# Mutating a nanobody against a DUF4325 domain-containing protein

The target was a DUF4325 domain-containing protein from Alcaligenaceae.

Target sequence: MFVHVLNYVQHCQTNADGDKIFNVIAPALLRGETVTVSFKGVISLPSSFVNSAFIPLLNDLSFEQIKKQLRFQDTNSQMNSMIKSRFDFEINRGFEAVH

Starting nanobody, numbered sequentially along the chain: QVQLVESGGGLVQAGGSLRLSCAVSGRTLGNLANGWFRQAPGKEREFVAGIKGILGTTYVADSAKGRFTISRDNAKNSVYLQMDSLKPEDTALYYCAAAKYVYSPRVGDPGRYDYWGQGTQVTVSS

Predicted starting complex, target first:
């Protein structure tokens, strides 16, 4: 499955923008399909967008499954760092808080 | 935005049953992580059961396994805790909790839940 984000949202800024992308990609990912998300025409991603578009996949999928099935295209270093840091924080946060 | 209202608590004899309900408003239930927690006087709040994600995967604490069942009804936007074979040590204030997401190893961590109800009292007499 291929998703160009600007076909579904005007901007990748808010939680509501991210919710729309989540609703498009989640059914296919839950079926075991690979999804490629293109950010062509997008300059940057705030954490608000990433937190609603991708992070809630952790409710149903392991991080290993997400890494295998969810692919990104037309990204820059800011986008790659934001996505990676948000997932890394959520995977590891509870471990640090227990200490 | 998200609001949780518990009901169904009360006084019951040991061995009895109760069904707790949690009415969720402000967001569609099937896109949330939900948990039931309880707190007895002088004790820390503890995890009882959870249900989360589109798949509705369930989790039950060892102390409640085999006796309590968590479920949800998306049409009523409600989460339920069926409590069977109740014991005096189950006496507590029971809270419904919700979060947008909870990573599975953290489902029992109350710090991962953003929204809480006011609680419903369950009292089990010997």
């Amino acid at each position: 499955m291929f998703v160009h984000v600007l076909n579904y949202v005007q901007h990748c800024q808010t939680n509501a923008d991210g919710d729309k992308i989540f609703n498009v990609i989640a059914p296919a990912l839950l079926r075991g399909e690979t999804v490629t998300v293109s950010f062509k025409g997008v300059i940057s991603l705030p954490s608000s967008f990433v937190n609603s578009a991708f992070i809630p996949l952790l409710n149903d999928l392991s991080f290993e499954q997400i890494k295998k099935q969810l692919r990104f295209q037309d990204t820059n270093s800011q986008m790659n760092s934001m996505i990676k840091s948000r997932f890394d924080f959520e995977i590891n946060r509870g471990f640090e808080a227990v200490h | 935005q998200v609001q949780l209202v518990e009901s169904g608590g009360g006084l019951v004899q040991a061995g009895g049953s109760l069904r707790l309900s949690c009415a969720v408003s402000g967001r569609t239930l099937g896109n949330l992580a939900n948990g039931w927690f309880r707190q007895a006087p002088g004790k820390e709040r503890e995890f009882v059961a959870g249900i989360k994600g589109i798949l509705g995967t369930t989790y039950v604490a060892d102390s409640a396994k085999g006796r309590f069942t968590i479920s949800r009804d998306n049409a009523k936007n409600s989460v339920y805790l069926q409590m069977d074979s109740l014991k005096p040590e189950d006496t507590a204030l029971y809270y419904c909790a919700a979060a947008k997401y909870v990573y599975s190893p953290r489902v029992g961590d109350p710090g991962r839940y953003d929204y809480w109800g006011q609680g419903t009292q369950v009292t089990v007499s010997s």

All structures and effects described here were predicted by a model, and none was measured.

## G53H

The G53H mutant was predicted to bind far more weakly than the starting design, which served as the template. Gly53, in the binder's CDR2, had only grazed target Asn59 and Asp60. With histidine there, the model found no reliable binding pose, perhaps because the ring had no room.

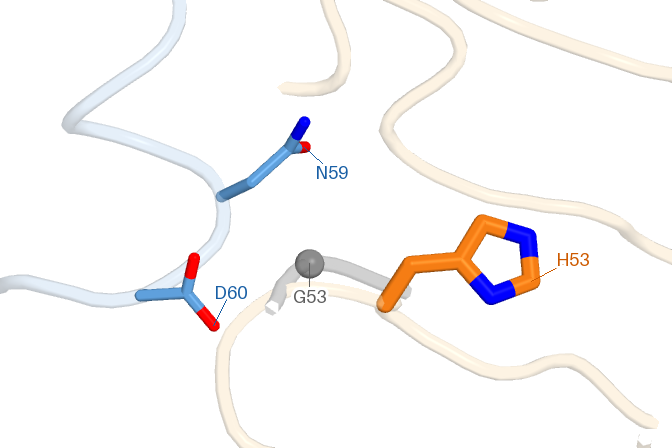
G53H laid onto the template's pose near target Asn59 and Asp60, with the old residue gray, the new one orange and the target blue. Throughout, dashed lines are the polar contacts of just the one model drawn; only those that persist from model to model count as bonds in the text.

## G53L

With G53L, predicted binding was greatly diminished. Leucine put a branched, nonpolar group beside target Asn59 and Asp60, and again no trustworthy complex emerged.

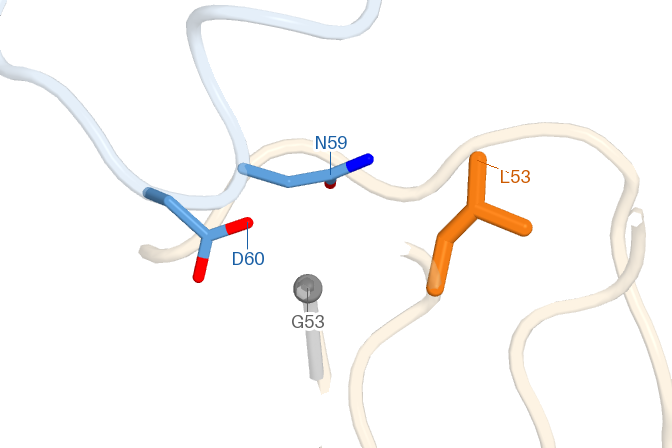
G53L beside target Asn59 and Asp60.

## G53N

Carrying G53N, the binder appeared to hold the target much less tightly in the model. Asparagine could in principle have hydrogen bonded to target Asn59 or Asp60, yet the pose was uncertain. Polarity alone did not seem to help.

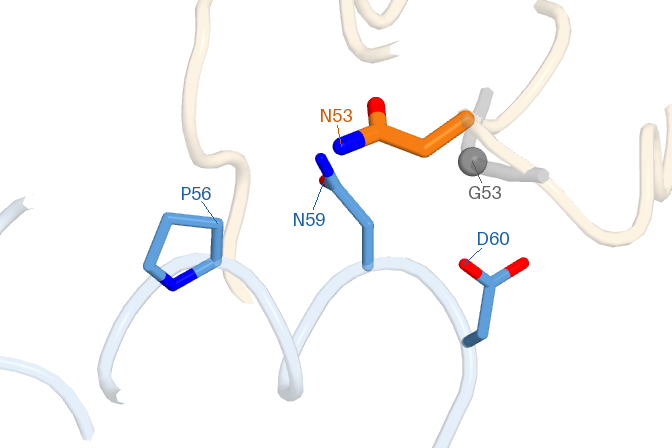
G53N laid onto the template's pose near target Pro56, Asn59 and Asp60.

## G56D

The G56D interface was likely worse than the template's. Gly56 of CDR2 had lain at the edge of target Asp60, and the mutant could not be placed with confidence. Repulsion between two carboxylates was one possible cause, and lost backbone freedom another.

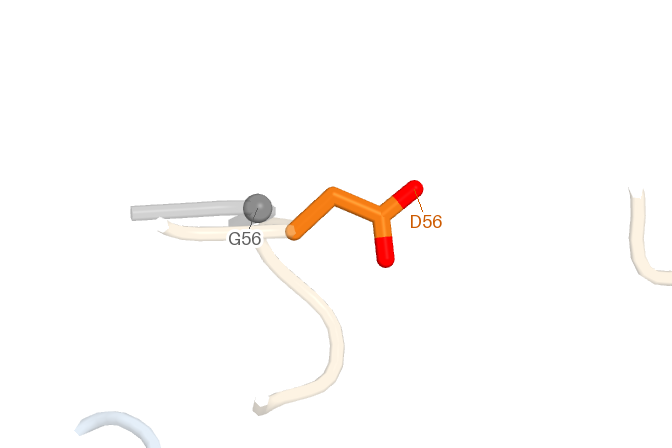
Close-up of G56D, with no target residue near enough to draw.

## G53R

The G53R mutant was expected to bind far more weakly than the template. Arginine might have paired with target Asp60, but despite the complementary charge it gave no dependable pose.

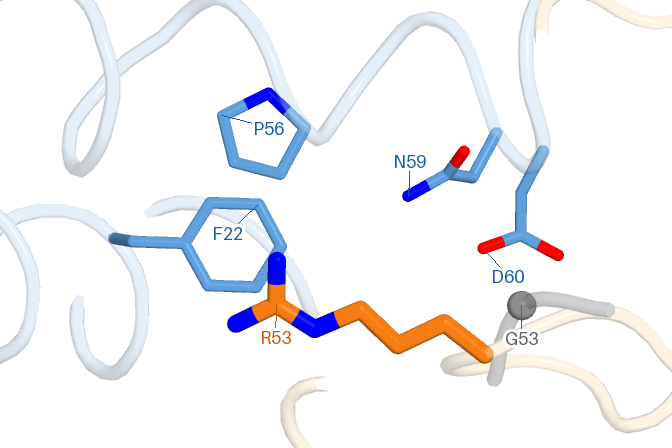
G53R with target Phe22, Pro56, Asn59 and Asp60.

## G53M

G53M sharply reduced predicted binding. Even flexible methionine left the pose unresolved. Since aromatic, aliphatic, polar and charged replacements had all fared alike, this spot beside target Asn59 and Asp60 probably required glycine's small size or its unusual backbone angles.

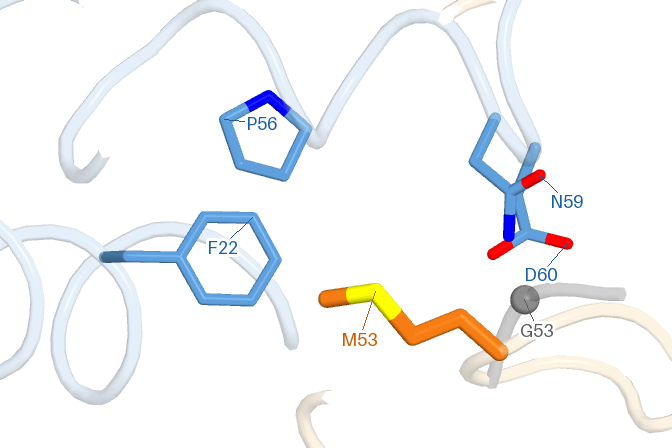
G53M with target Phe22, Pro56, Asn59 and Asp60.

## L55F

With L55F, the modelled binder held the target much less tightly. Leu55 of CDR2 had packed against target Leu30 and Asp60, while its backbone hydrogen bonded to Asp60. Phenylalanine yielded no credible pose, suggesting that a flat, rigid ring suited this patch less well than leucine.

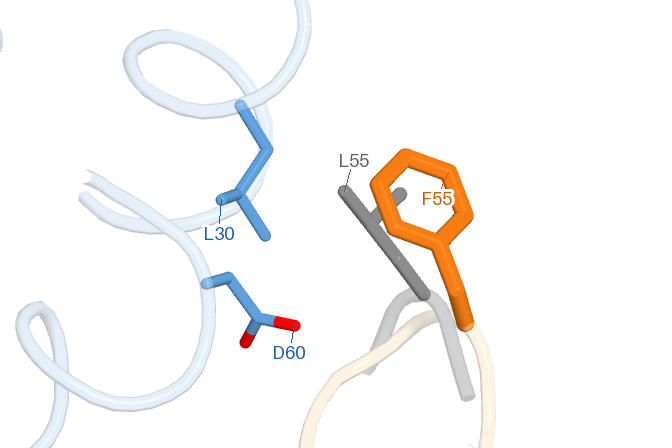
L55F beside target Leu30 and Asp60.

## I54L

The I54L interface was likely as good as the template's. Both isomers at this CDR2 position rested against target Phe22 and Leu30 and made a backbone hydrogen bond to Asp60. This hydrophobic patch apparently accepted either branching pattern. With no clear gain, Ile54 was kept.

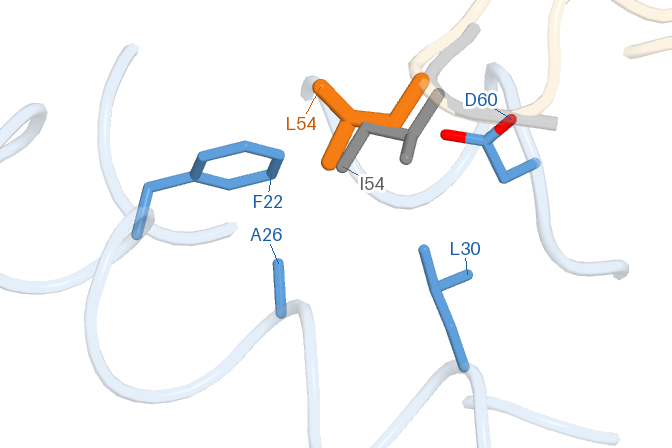
I54L with target Phe22, Ala26, Leu30 and Asp60.

## N31S

The N31S mutant was predicted to bind far more strongly than the template. Asn31 of CDR1 had merely brushed target Phe22 and Asn59, whereas serine settled against Phe22. The binder's Arg27 also gained packing against target Asp19 and hydrogen bonds to the side chain and backbone of Ser52. The shorter residue may have let the whole loop sit closer. This mutant became the template.

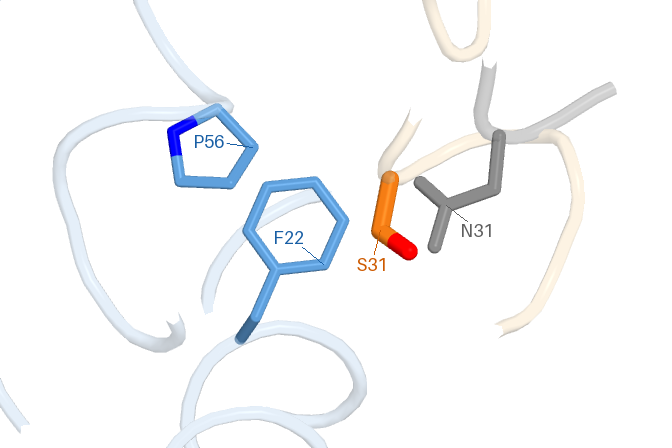
N31S beside target Phe22 and Pro56.

## T28V

Adding T28V greatly weakened predicted binding. Thr28 of CDR1 had hydrogen bonded to target Asn23. Valine, similar in shape but lacking the hydroxyl, made no lasting contact, and Arg27 lost the contacts it had just gained. The threonine's hydrogen bond probably helped hold the loop in place.

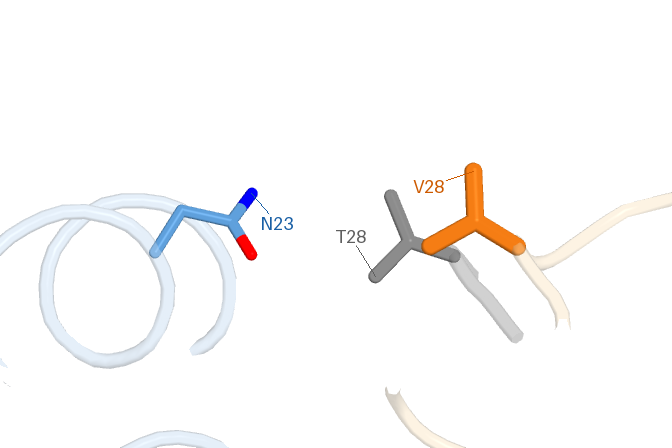
T28V beside target Asn23.

## G30D

With G30D, the binder appeared to grip the target much less tightly in the model. Gly30 of CDR1 had lightly touched target Phe22 and Asp60. Aspartate kept no consistent contact, and Arg27 lost its bond to the target's Ser52 backbone. A carboxylate was plausibly unwelcome between an aromatic ring and another acid.

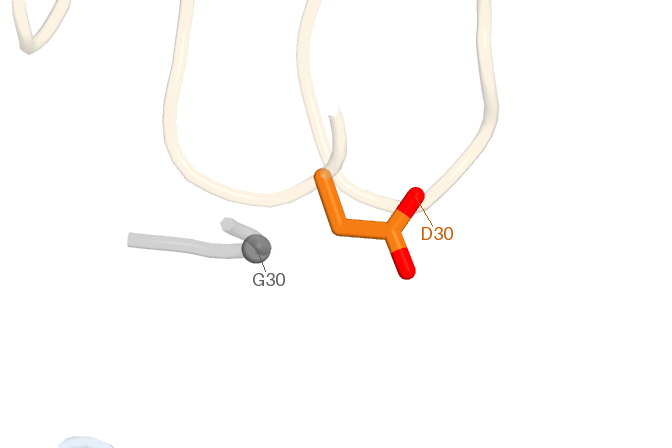
Close-up of G30D, with no target residue near enough to draw.

## L32Y

The L32Y interface was likely far worse than the template's. Both residues at this CDR1 position only skimmed target Asn59, but the surroundings changed. The binder's Ser31 gained a backbone hydrogen bond to Asn59, and Lys100 gained a salt bridge to target Asp19 and a hydrogen bond to Ser52. Arg27 meanwhile lost its Asp19 packing and its Ser52 bonds. The larger ring may have rearranged CDR1, though this exchange of contacts did not explain so large a drop.

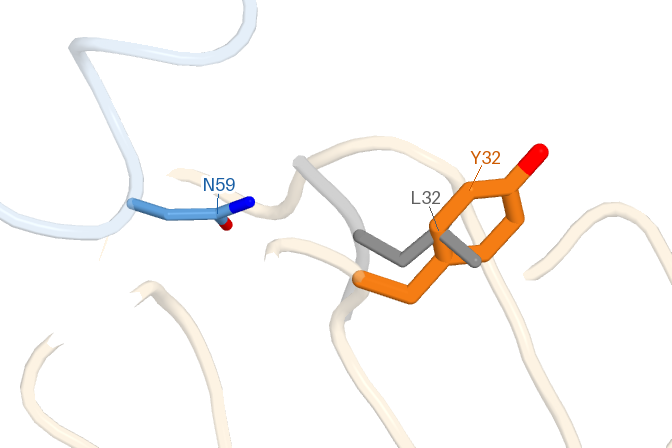
L32Y beside target Asn59.

## R27K

The R27K mutant was expected to bind on par with the template. Like arginine, lysine at this CDR1 position packed against target Asp19, formed a salt bridge with it and hydrogen bonded to Ser52. It gave up the Ser52 packing and backbone bond at no evident cost, so either long, basic side chain seemed adequate. Arg27 stayed.

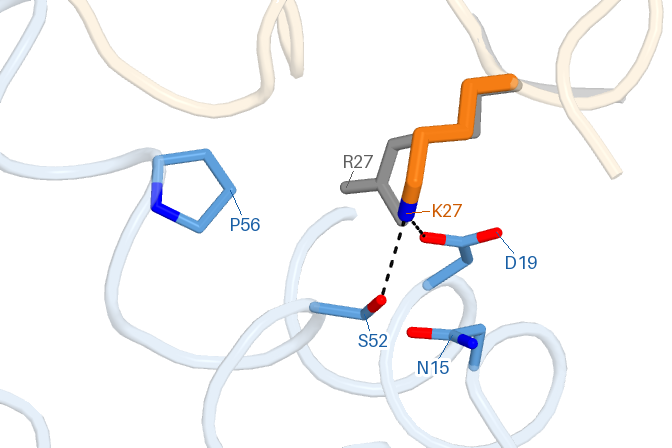
R27K with target Asn15, Asp19, Ser52 and Pro56.

## L55Y

L55Y lowered predicted binding. Tyrosine retained leucine's contacts with target Leu30 and Asp60 and added a hydrogen bond to the Leu30 backbone, so the contacts alone did not account for the decline. That bond may have made tyrosine less damaging than phenylalanine, but neither ring matched leucine.

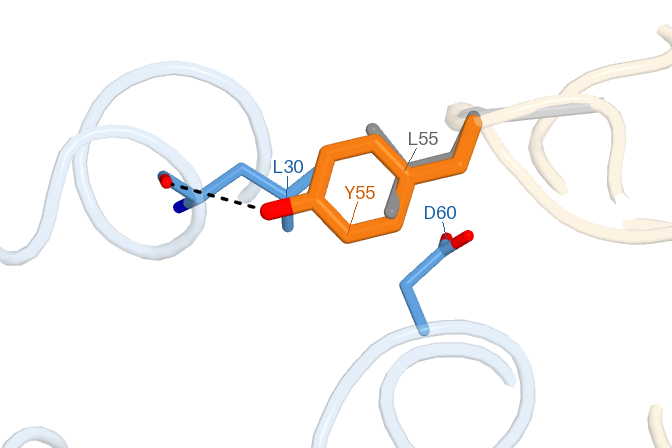
L55Y beside target Leu30 and Asp60.

## T28D

With T28D, the modelled binder held the target less tightly. Threonine's hydrogen bond to target Asn23 gave way to a glancing contact, and Arg27 lost its Asp19 packing and its bond to the Ser52 backbone. Aspartate cost less than valine had, but the site seemed to prefer a neutral hydroxyl to either.

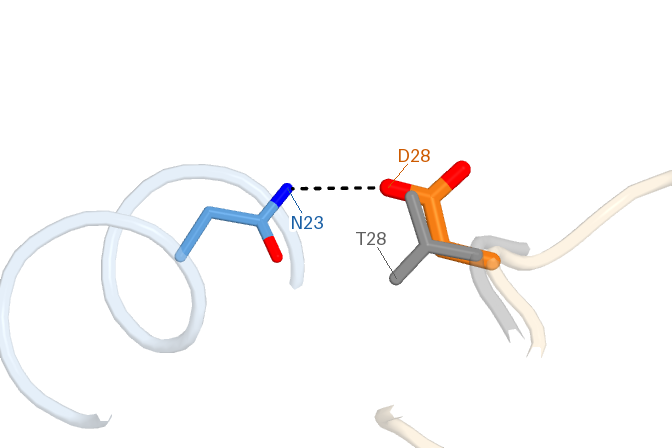
T28D beside target Asn23.

## Y101K

The Y101K interface was likely far worse than the template's. Tyr101 of CDR3 had packed against target Ile55, Leu58, Asn59 and Glu90. Lysine lost all of this and brought its positive charge near target Arg86. The pose shifted, and although the binder's Tyr103 picked up target Leu58, Arg27 lost its Asp19 packing and Ser52 bonds. Missing aromatic surface and charge repulsion probably both contributed.

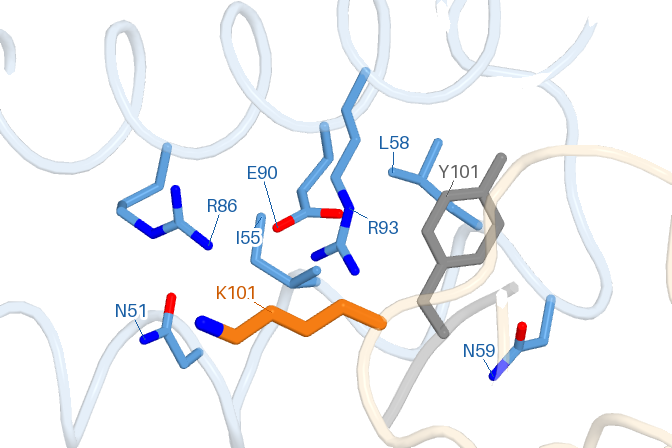
Y101K with target Asn51, Ile55, Leu58, Asn59, Arg86, Glu90 and Arg93.

## R106Y

The R106Y mutant was predicted to bind far more weakly than the template. Arg106 of CDR3 had made only faint contact with target Gly94, Ala97 and Val98. Tyrosine hydrogen bonded to the target's Ile91 backbone, and the binder moved. Its Lys52 gained a bond to the target's Asn59 backbone and Tyr101 reached Pro56 and Arg86, but Arg27 again lost its Asp19 packing and Ser52 bonds. The new contacts seemingly came with a poorer overall fit.

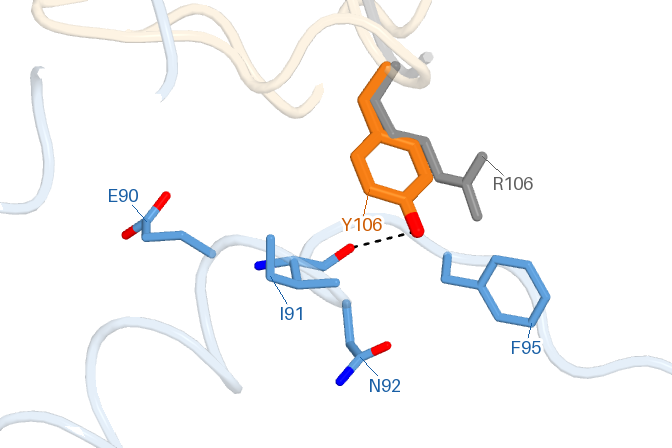
R106Y, with the old binder laid onto the new pose, near target Glu90, Ile91, Asn92 and Phe95.

## K52S

K52S greatly diminished predicted binding. Lys52 of CDR2 had lain against target Asn59, and with serine no convincing pose remained. Serine was presumably too short to supply that contact or to support the loop.

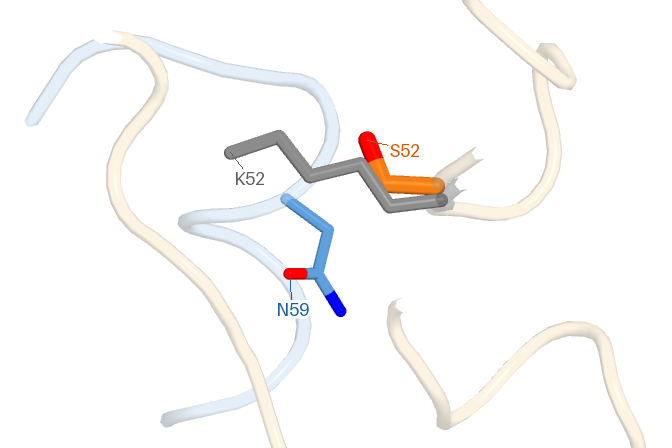
K52S beside target Asn59.

## K100N

With K100N, the binder appeared to hold the target more tightly in the model. Asparagine at this CDR3 position kept lysine's packing against target Asn51 and its backbone hydrogen bond to Asn59, but no longer rested on Ser52. The binder's Arg27 traded its Asp19 salt bridge and Ser52 bonds for packing and a hydrogen bond with target Asn15, while the Thr28 backbone gained a bond to Asp19. A shorter, neutral residue may have let CDR1 settle more favorably. The mutation was kept.

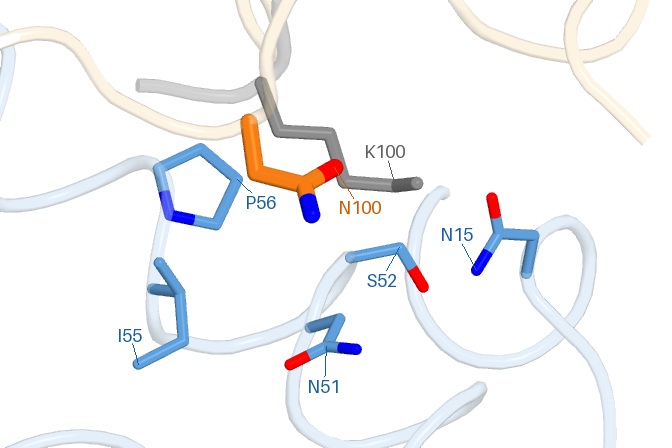
K100N with target Asn15, Asn51, Ser52, Ile55 and Pro56.

## The final design and what the target favors

The best design combined N31S and K100N and was predicted to bind far better than the starting nanobody.

Final sequence: QVQLVESGGGLVQAGGSLRLSCAVSGRTLGSLANGWFRQAPGKEREFVAGIKGILGTTYVADSAKGRFTISRDNAKNSVYLQMDSLKPEDTALYYCAAANYVYSPRVGDPGRYDYWGQGTQVTVSS

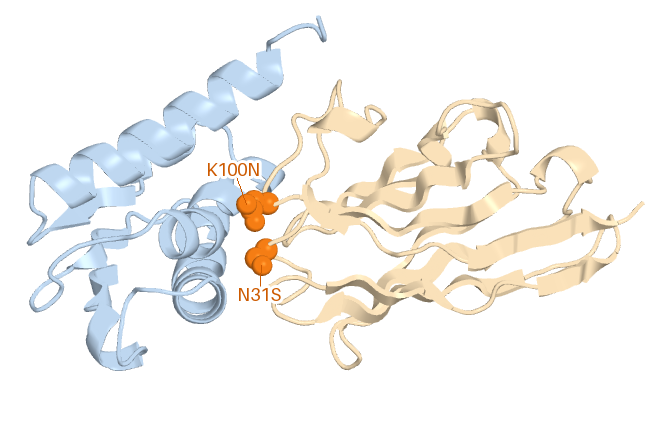
The final complex, with the target pale blue, the binder pale orange and the mutated side chains as orange spheres.

The predictions favored a close-fitting CDR1 along target Asn15, Asp19, Phe22 and Asn23. That meant arginine at binder position 27 (lysine served equally before K100N), threonine's hydroxyl at 28 and a small serine at 31, which in the final model also bonded to Asp19.

In CDR2, they favored aliphatic residues at 54 and 55 against the target's Phe22, Ala26 and Leu30 patch, with Gly53 and the long Lys52 beside them. The backbone mattered to the modelled interface too: positions 54 and 55 bonded to target Asp60, and 100 and 102 to Asn59.

In CDR3, they preferred asparagine to lysine at 100, and kept tyrosine at 101 against target Leu58 and Asn59. Tyr103 lay on target Gly94 and Phe95, and Arg112 and Asp114 engaged Arg93, but these three binder positions were never varied.

The predictions argued against any side chain tried at 53, aspartate at 28, 30 or 56, valine at 28, serine at 52, lysine at 101, and the aromatic rings tried at 32, 55 and 106. On this target, they rewarded shortening two side chains, while enlarging residues that hardly touched it was consistently costly.